# Substitutions in a minibinder against Verrucomicrobiota azurin

The target was azurin from Verrucomicrobiota.

Target sequence: MKRITITSLVASFALFLGACGNDASNQDAAPPPSDDGVRTIAITANDSMQFSVTSIEAAPGEEIRIQLSNIGRMPKQSMAHNWVLLQPMDNAAINAFGMKSSSHAPEYIPAEASEVIAHTKMLGAGESDSLTFKVPSAPGSYPFICSFPGHYAIMKGTLTVK

Starting binder sequence: ELEEDLKAFKREFDRFKKSFKEFFEKNPDLKEDYEKLFKKTMRVFEKQFKQMKKMAKKAKKKKQ

Co-folded model of the target and the binder:
């Protein structure tokens, strides 16, 4: 009884902490593609309207790959996600862009939108897309969003060029 | 324009409601988790829709 109690507490506690912490941390950092040397950033989007990565740092002019996966189960008509990198702008301008995008089904990207630097496809449940692009040369904060109607109000992050 | 964007958002909003309800009917074991998500999603859409209506009304007065 005393021997079992001590071993169970220590082993159980250590296993739970190690597994949770290590796996979550490693998924935020995308492994680089070995063949082309382009840094890959793996991002998931879910049914709770959350990106798994909301802060990205990149060097001016760096080429990076965004690998977006929709890990949700909701139908595409009610819960779809893309990743859209925008020119520097404040929250009011982001919301204005998102409102304009709502009339551009099914991708929700206005044609010839000068606000958009790069974007993935709009993804339904279980779908993924890979976007390779050159990060802007000008240092600064570049917002990224999901442009699906309504999502841009809470699904946002920042790509910091420095 | 703003009136067209408002109509499009309304259509998407109605489609989302229908699709959410159909998903709950097919997945009743997920009801508790997805009711919270549904309320959050509905609140986000309603807030955006109210803002779009205000902008469209203001633009219409300006053109008159």
């Amino acid at each position: 009884m005393k021997r079992i109690t001590i071993t169970s507490l220590v082993a159980s506690f250590a296993l739970f902490l190690g597994a949770c912490g290590n796996d979550a941390s490693n998924q935020d950092a995308a492994p680089p593609p070995s063949d082309d040397g382009v840094r890959t950033i793996a991002i998931t989007a879910n049914d709770s309207m959350q990106f798994s990565v909301t802060s990205i740092e990149a060097a001016p002019g760096e080429e990076i790959r965004i690998q977006l996966s929709n890990i949700g189960r909701m139908p595409k008509q009610s819960m779809a996600h893309n990743w859209v990198l925008l020119q520097p702008m404040d929250n009011a301008a982001i919301n204005a862009f998102g409102m304009k995008s709502s009339s551009h089904a099914p991708e929700y990207i206005p044609a010839e939108a000068s606000e958009v630097i790069a974007h993935t496809k709009m993804l339904g449940a279980g779908e993924s897309d890979s976007l390779t692009f050159k990060v802007p040369s000008a240092p600064g904060s570049y917002p990224f969003i999901c442009s699906f109607p309504g999502h841009y109000a809470i699904m946002k992050g920042t790509l910091t060029v420095k | 324009e703003l009136e067209e964007d408002l109509k499009a958002f309304k259509r998407e909003f109605d489609r989302f409601k229908k699709s959410f309800k159909e998903f709950f009917e097919k997945n009743p074991d997920l009801k508790e988790d997805y009711e919270k998500l549904f309320k959050k999603t509905m609140r986000v859409f309603e807030k955006q829709f109210k803002q779009m209506k205000k902008m469209a009304k203001k633009a219409k007065k300006k053109k008159q």

All structures and binding effects described here were predicted by computation, and none was measured.

## Design 1: E12H and K40R

With E12H and K40R, the binder fared about the same in silico as the starting sequence. Neither molecule could be placed reliably on azurin, so there were no contacts to interpret. The starting sequence remained the current lead.

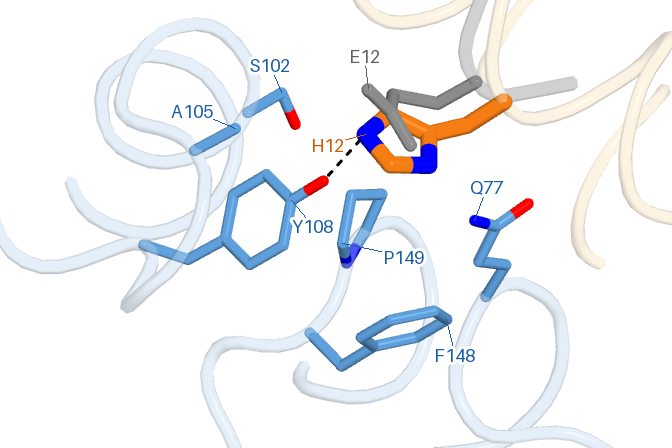
E12H near the target's Q77, S102, F148 and P149, with the old side chain in gray, the new one in orange and target residues in blue. Here and below, any dashes link polar atoms that lie close in one sampled model; some don't hold up in repeat predictions, and the text doesn't count them.

## Design 2: E12H, F16H and M55V

Combining E12H, F16H and M55V improved the modelled interface and gave a new lead, which had a defined position on azurin. On the binder's first helix, H12 lay against the target's F148 and P149, while H16 hydrogen-bonded to the backbone of target S78. V55, on the second helix, touched target M99.

Histidine offers both a flat ring for packing and nitrogens for hydrogen bonding, which may suit this mixed surface. E12H had not sufficed alongside K40R, however, and no single substitution could be credited.

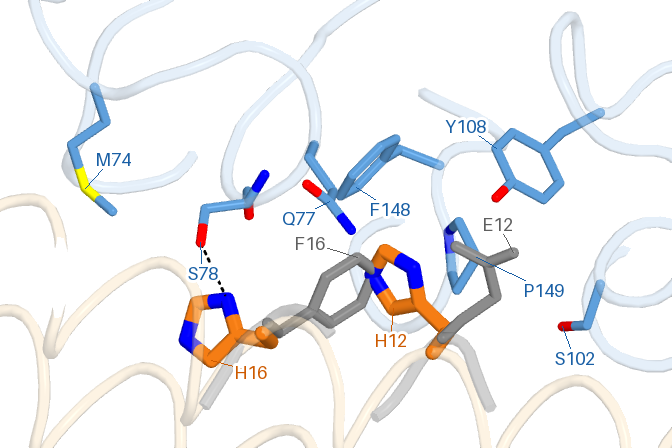
E12H and F16H with the target's Q77, S78, F148 and P149.

## Design 3: E1S and D5N

Predicted affinity rose with E1S and D5N, and both were carried forward. The binder's first residue made no lasting contact in either form. N5, like the aspartate before it, rested on the target's M99 and K100 and hydrogen-bonded to S103.

The new contacts arose elsewhere: binder R15 and F23 met target Q77 and R73, respectively, and binder Q48 hydrogen-bonded to target Y152. Removing two negative charges may have let the helices settle differently, but the local contacts did not explain the gain.

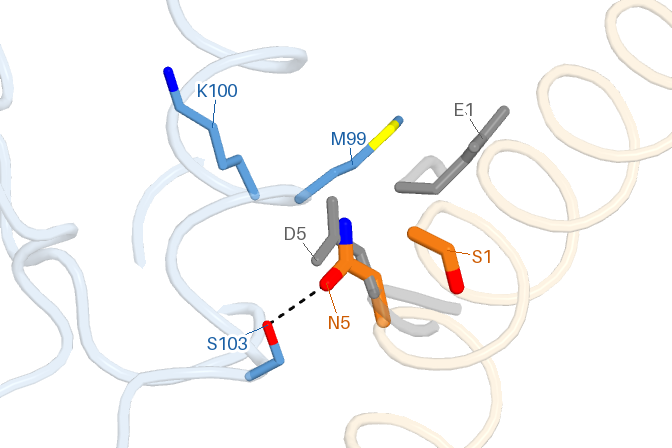
D5N and E1S, with the target's M99, K100 and S103.

## Design 4: F23W, L37G and F45L

The design carrying F23W, L37G and F45L severely underperformed the current lead in silico, and its placement on azurin became uncertain. In the lead, F23 had covered the target's R73 and M74, L37 its D47 and S48, and F45 its G150 and H151. Tryptophan adds bulk, leucine offers less surface than phenylalanine, and glycine both removes a side chain and destabilizes helices. Any of these could have contributed.

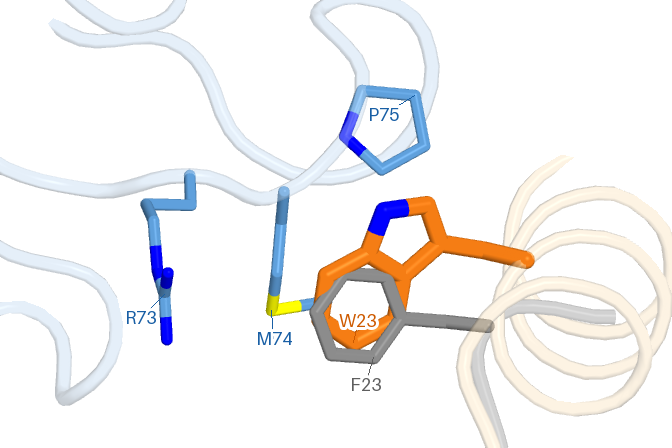
F23W beside the target's R73, M74 and P75.

## Design 5: N5H, R15S and Q48V

N5H, R15S and Q48V together were predicted to weaken binding. H5 preserved the asparagine's contacts, but the short S15 no longer reached target Q77. V48 touched target G150, giving up glutamine's hydrogen bond to Y152 and its packing against Y152 and A153. Valine has no side-chain donor or acceptor, so that lost bond was a plausible cost, though it was not tested alone.

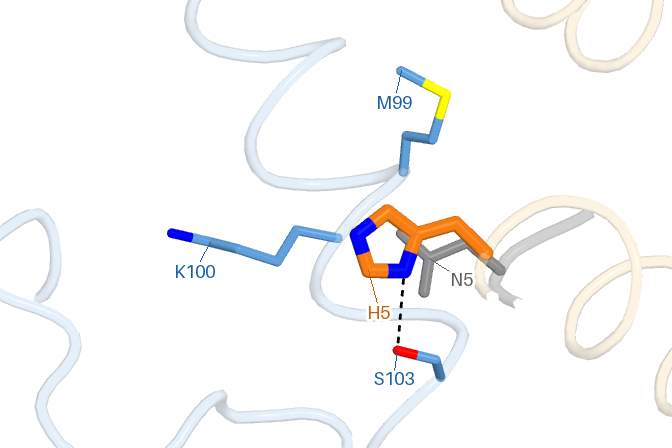
N5H with the target's M99, K100 and S103.

## Design 6: N5Y and L30R

The modelled interface deteriorated with N5Y and L30R. Y5 still lay on the target's M99, K100 and S103, but the hydrogen bond to S103 was gone. On the second helix, L30 had only grazed target R73, and arginine brought a positive charge close to that positive side chain. Repulsion and the missing bond may both have outweighed a new hydrogen bond from binder N27 to R73.

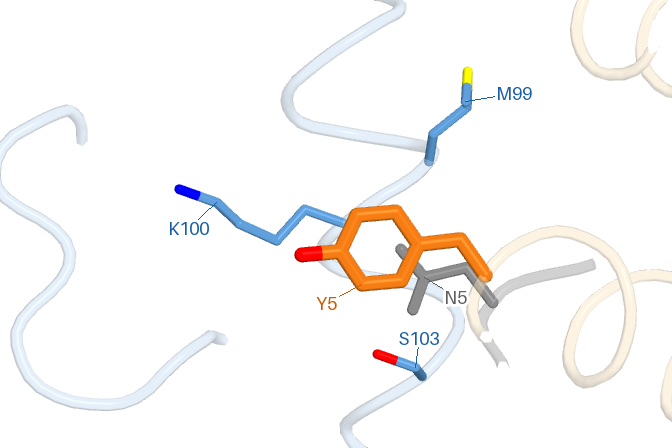
N5Y against the target's M99, K100 and S103.

## Design 7: K26E

K26E left predicted affinity essentially unchanged and was not kept. Neither lysine nor glutamate at this first-helix position engaged azurin consistently, which probably explained why even a charge reversal mattered so little.

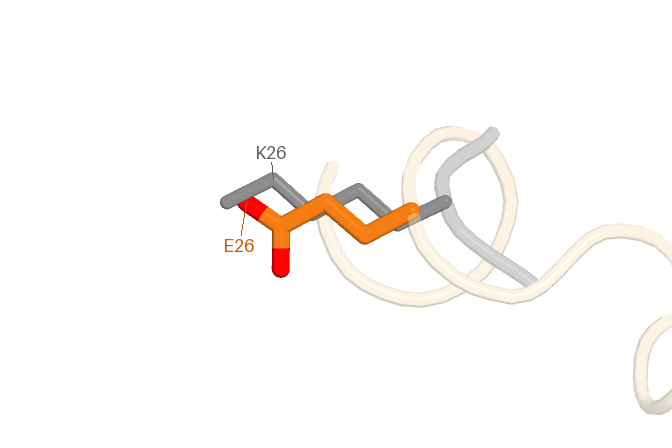
K26E, with no target residue close enough to be drawn.

## Design 8: F45L and Q51E

The binder with F45L and Q51E outperformed the current lead in silico and replaced it. Both sites lay on the second helix. L45 retained contact with target G150 but not H151, and E51 rested on target M99 as glutamine had. Binder R15 gained a hydrogen bond to the backbone of target Q77, while binder H16 lost its bond to the S78 backbone.

These exchanges offered no clear reason for the improvement. They did suggest that F45L was unlikely to have been the sole problem in design 4.

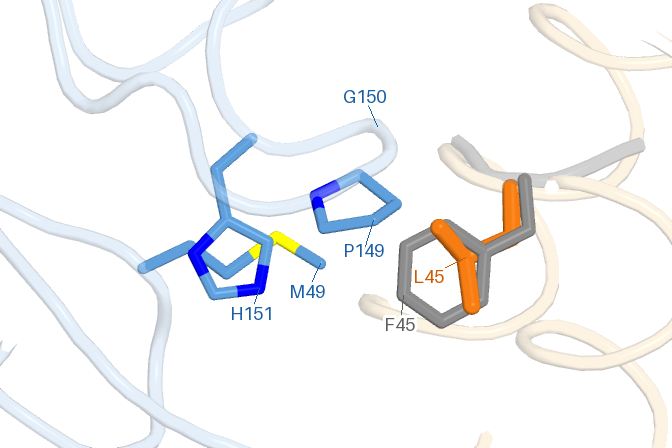
F45L near the target's M49, P149, G150 and H151.

## Design 9: F20M

With F20M alone, the binder was predicted to bind more tightly and became the current lead. Phenylalanine at this first-helix position had touched only target M74, whereas methionine extended across M74, P75 and S78. One turn away, binder H16 now packed against S78 and hydrogen-bonded to it, including through the backbone.

A flexible, unbranched side chain probably followed this target loop better than a rigid ring. The gain came despite the loss of binder R15's bond to target Q77, V44's contact with target I154 and L45's with target G150.

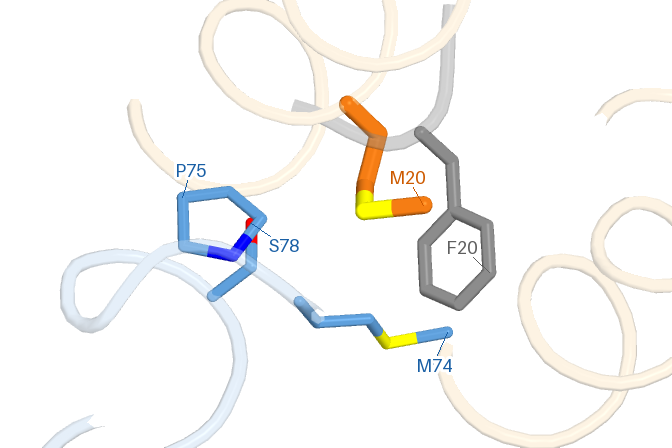
F20M against the target's M74, P75 and S78.

## Design 10: F9R

Predicted affinity fell sharply with F9R. The binder's F9 had nestled against the target's S102, P149 and G150. Arginine kept the P149 contact and formed hydrogen bonds to S102 and Y152, but nearby binder N5 lost its packing on target M99 and K100.

Further hydrogen bonds appeared elsewhere, yet did not rescue the design. The likely lesson was that this site favors a nonpolar ring, since sheltering a charged group from water can cost more than its new bonds return.

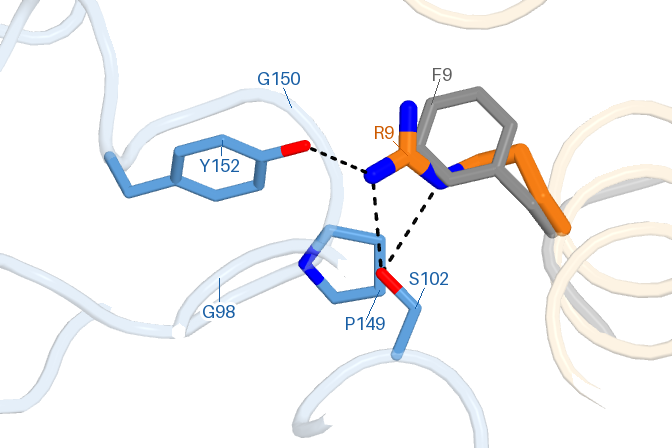
F9R among the target's S102, P149, G150 and Y152.

## Design 11: F23Y and L45S

Pairing F23Y with L45S made the modelled interface much worse. F23 had spanned the target's R73 and P75, but tyrosine kept only P75. Serine gave up L45's faint contact with target P149 and G150, and binder Y34 stopped packing on target D47. The added hydroxyl may have shifted the ring at position 23, while serine may have weakened the second helix; the two effects could not be separated.

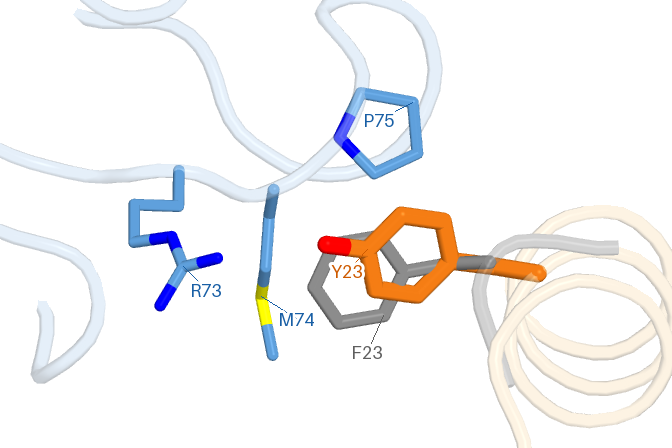
F23Y beside the target's R73, M74 and P75.

## Design 12: S19D and L37R

S19D and L37R produced a binder predicted to bind far more weakly. D19 kept serine's hydrogen bond to target S78 and added one to Q77, but binder H16's bonding to S78 was rearranged and M20 lost contact with that residue. R37 hydrogen-bonded to target S48 in place of leucine's packing across D47, S48 and M74. As with F9R, charged groups apparently made poor replacements for a close fit.

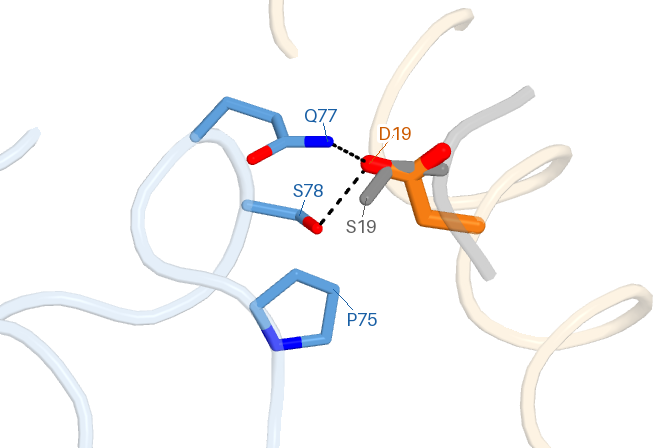
S19D with the target's P75, Q77 and S78.

## Design 13: Q48M and M52L

The Q48M and M52L design underperformed in silico. M48 touched target P149, abandoning glutamine's packing on Y152 and A153 and its hydrogen bond to Y152. The shorter, branched L52 hardly reached target M99, which methionine had contacted well, and binder N5 and F9 also lost packing. Like design 5, this result was consistent with a preference for a polar side chain at position 48, although both designs included other substitutions.

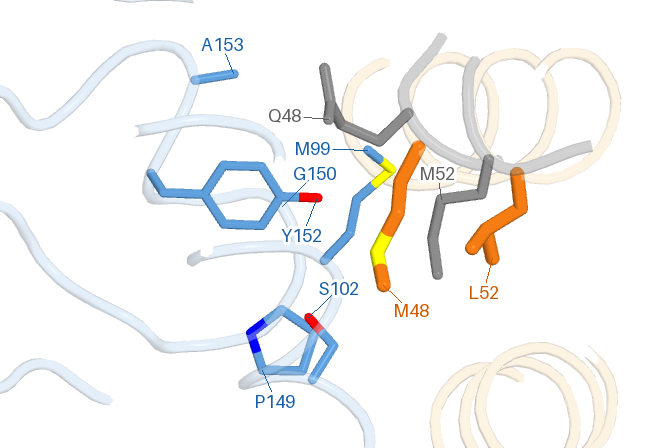
Q48M and M52L near the target's M99, P149, Y152 and A153.

## Design 14: L37P

L37P caused a large fall in predicted affinity. Where leucine had sat firmly against the target's D47, S48 and M74, proline merely brushed them. Proline also lacks the backbone NH needed for helical hydrogen bonding, so this substitution probably harmed both the contact surface and the second helix supporting it.

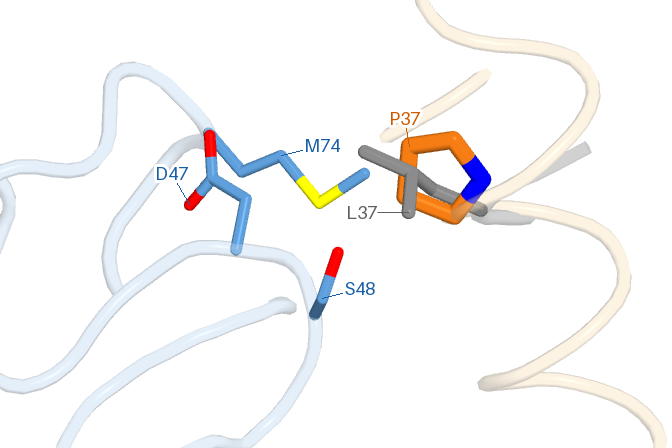
L37P facing the target's D47, S48 and M74.

## Design 15: H16Q and L37I

The modelled interface deteriorated markedly with H16Q and L37I. Q16 still packed on and hydrogen-bonded to target S78, though with an altered bonding pattern. I37 retained the target's D47 and M74 but lost S48. Nearby, binder Y34 lost its hydrogen bond to target D47, and binder K40 lost both its bond to the S48 backbone and its contact with M49. Isoleucine branches closer to the backbone than leucine, which may have disturbed these neighbors, but H16Q could also have contributed.

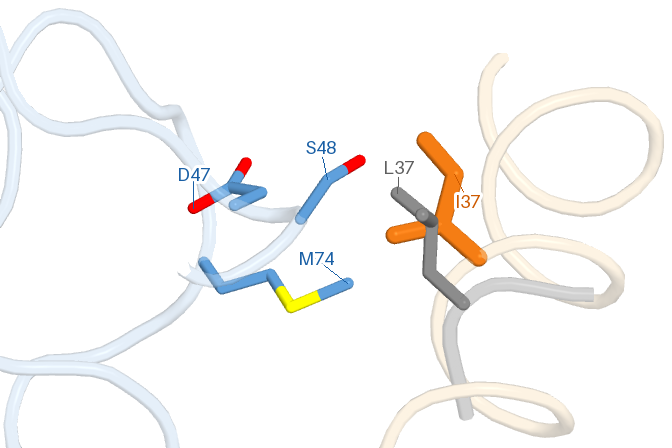
L37I with the target's D47, S48 and M74.

## Design 16: L2I, V44L and F49L

L2I, V44L and F49L made no appreciable difference in silico, so the current lead stood. Binder positions 2 and 49 had no persistent contact before or after. The longer L44 reached the target's M49 and I154 instead of G150, while binder K40, T41 and Q48 each gave up some contact. Gains and losses seemed to cancel.

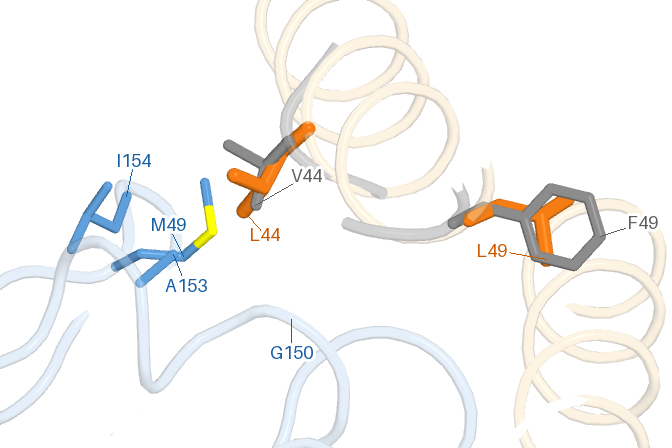
V44L and F49L, with the target's M49, G150, A153 and I154.

## Design 17: F23M and L37M

With F23M and L37M, the binder was predicted to bind much more weakly. M23 touched target M74 instead of R73 and P75, while M37 kept target D47 and S48 but lost M74. Binder K40 again lost its hold on target S48 and M49, and binder H16 lost its backbone hydrogen bond to target S78. Methionine had helped at position 20, but one or both of these sites evidently depended on a particular shape as well as nonpolar character.

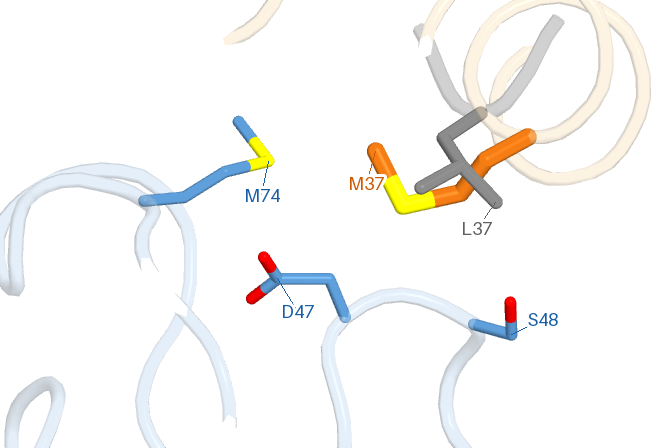
L37M beside the target's D47, S48 and M74.

## The final design

Design 9 was the best overall. It carried E1S, D5N, E12H, F16H, F20M, F45L, Q51E and M55V, far outperformed the starting sequence in silico, and had a confidently predicted interface.

Final binder sequence: SLEENLKAFKRHFDRHKKSMKEFFEKNPDLKEDYEKLFKKTMRVLEKQFKEMKKVAKKAKKKKQ

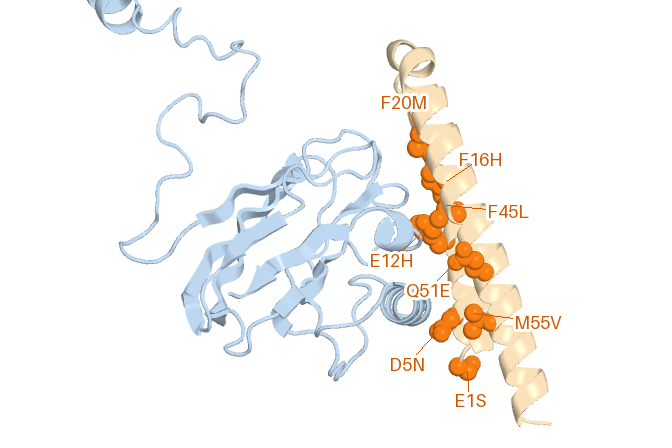
The final complex, with azurin in pale blue, the binder in pale orange and side chains that differ from the start as orange spheres.

## What this target wants from a binder

Along the binder's first helix, the predictions favored a nonpolar ring at position 9 against the target's S102, P149 and G150, and a flexible methionine at position 20 across its M74, P75 and S78. Single substitutions supported both preferences. Around them, the best model placed polar N5 at target S103, the H12 ring on target F148 and P149, hydrogen-bonding H16 and S19 at target S78, and aromatic F23 on target R73 and P75.

On the second helix, the predictions favored leucine at position 37 against the target's D47, S48 and M74. Every design that replaced it fared far worse, although only proline was tested alone. Binder Y34 and K40 flanked it with hydrogen bonds to target D47 and S48. Farther along, the favored arrangement had polar Q48 bonding to target Y152 and nonpolar M52 reaching target M99.

The modelled results argued against arginine at position 9 and proline at position 37. With less certainty, they also disfavored other replacements of L37 or F23, nonpolar residues at position 48, and a positive charge at position 30 beside target R73. Overall, they favored closely fitting side chains over extra hydrogen bonds gained at the expense of packing.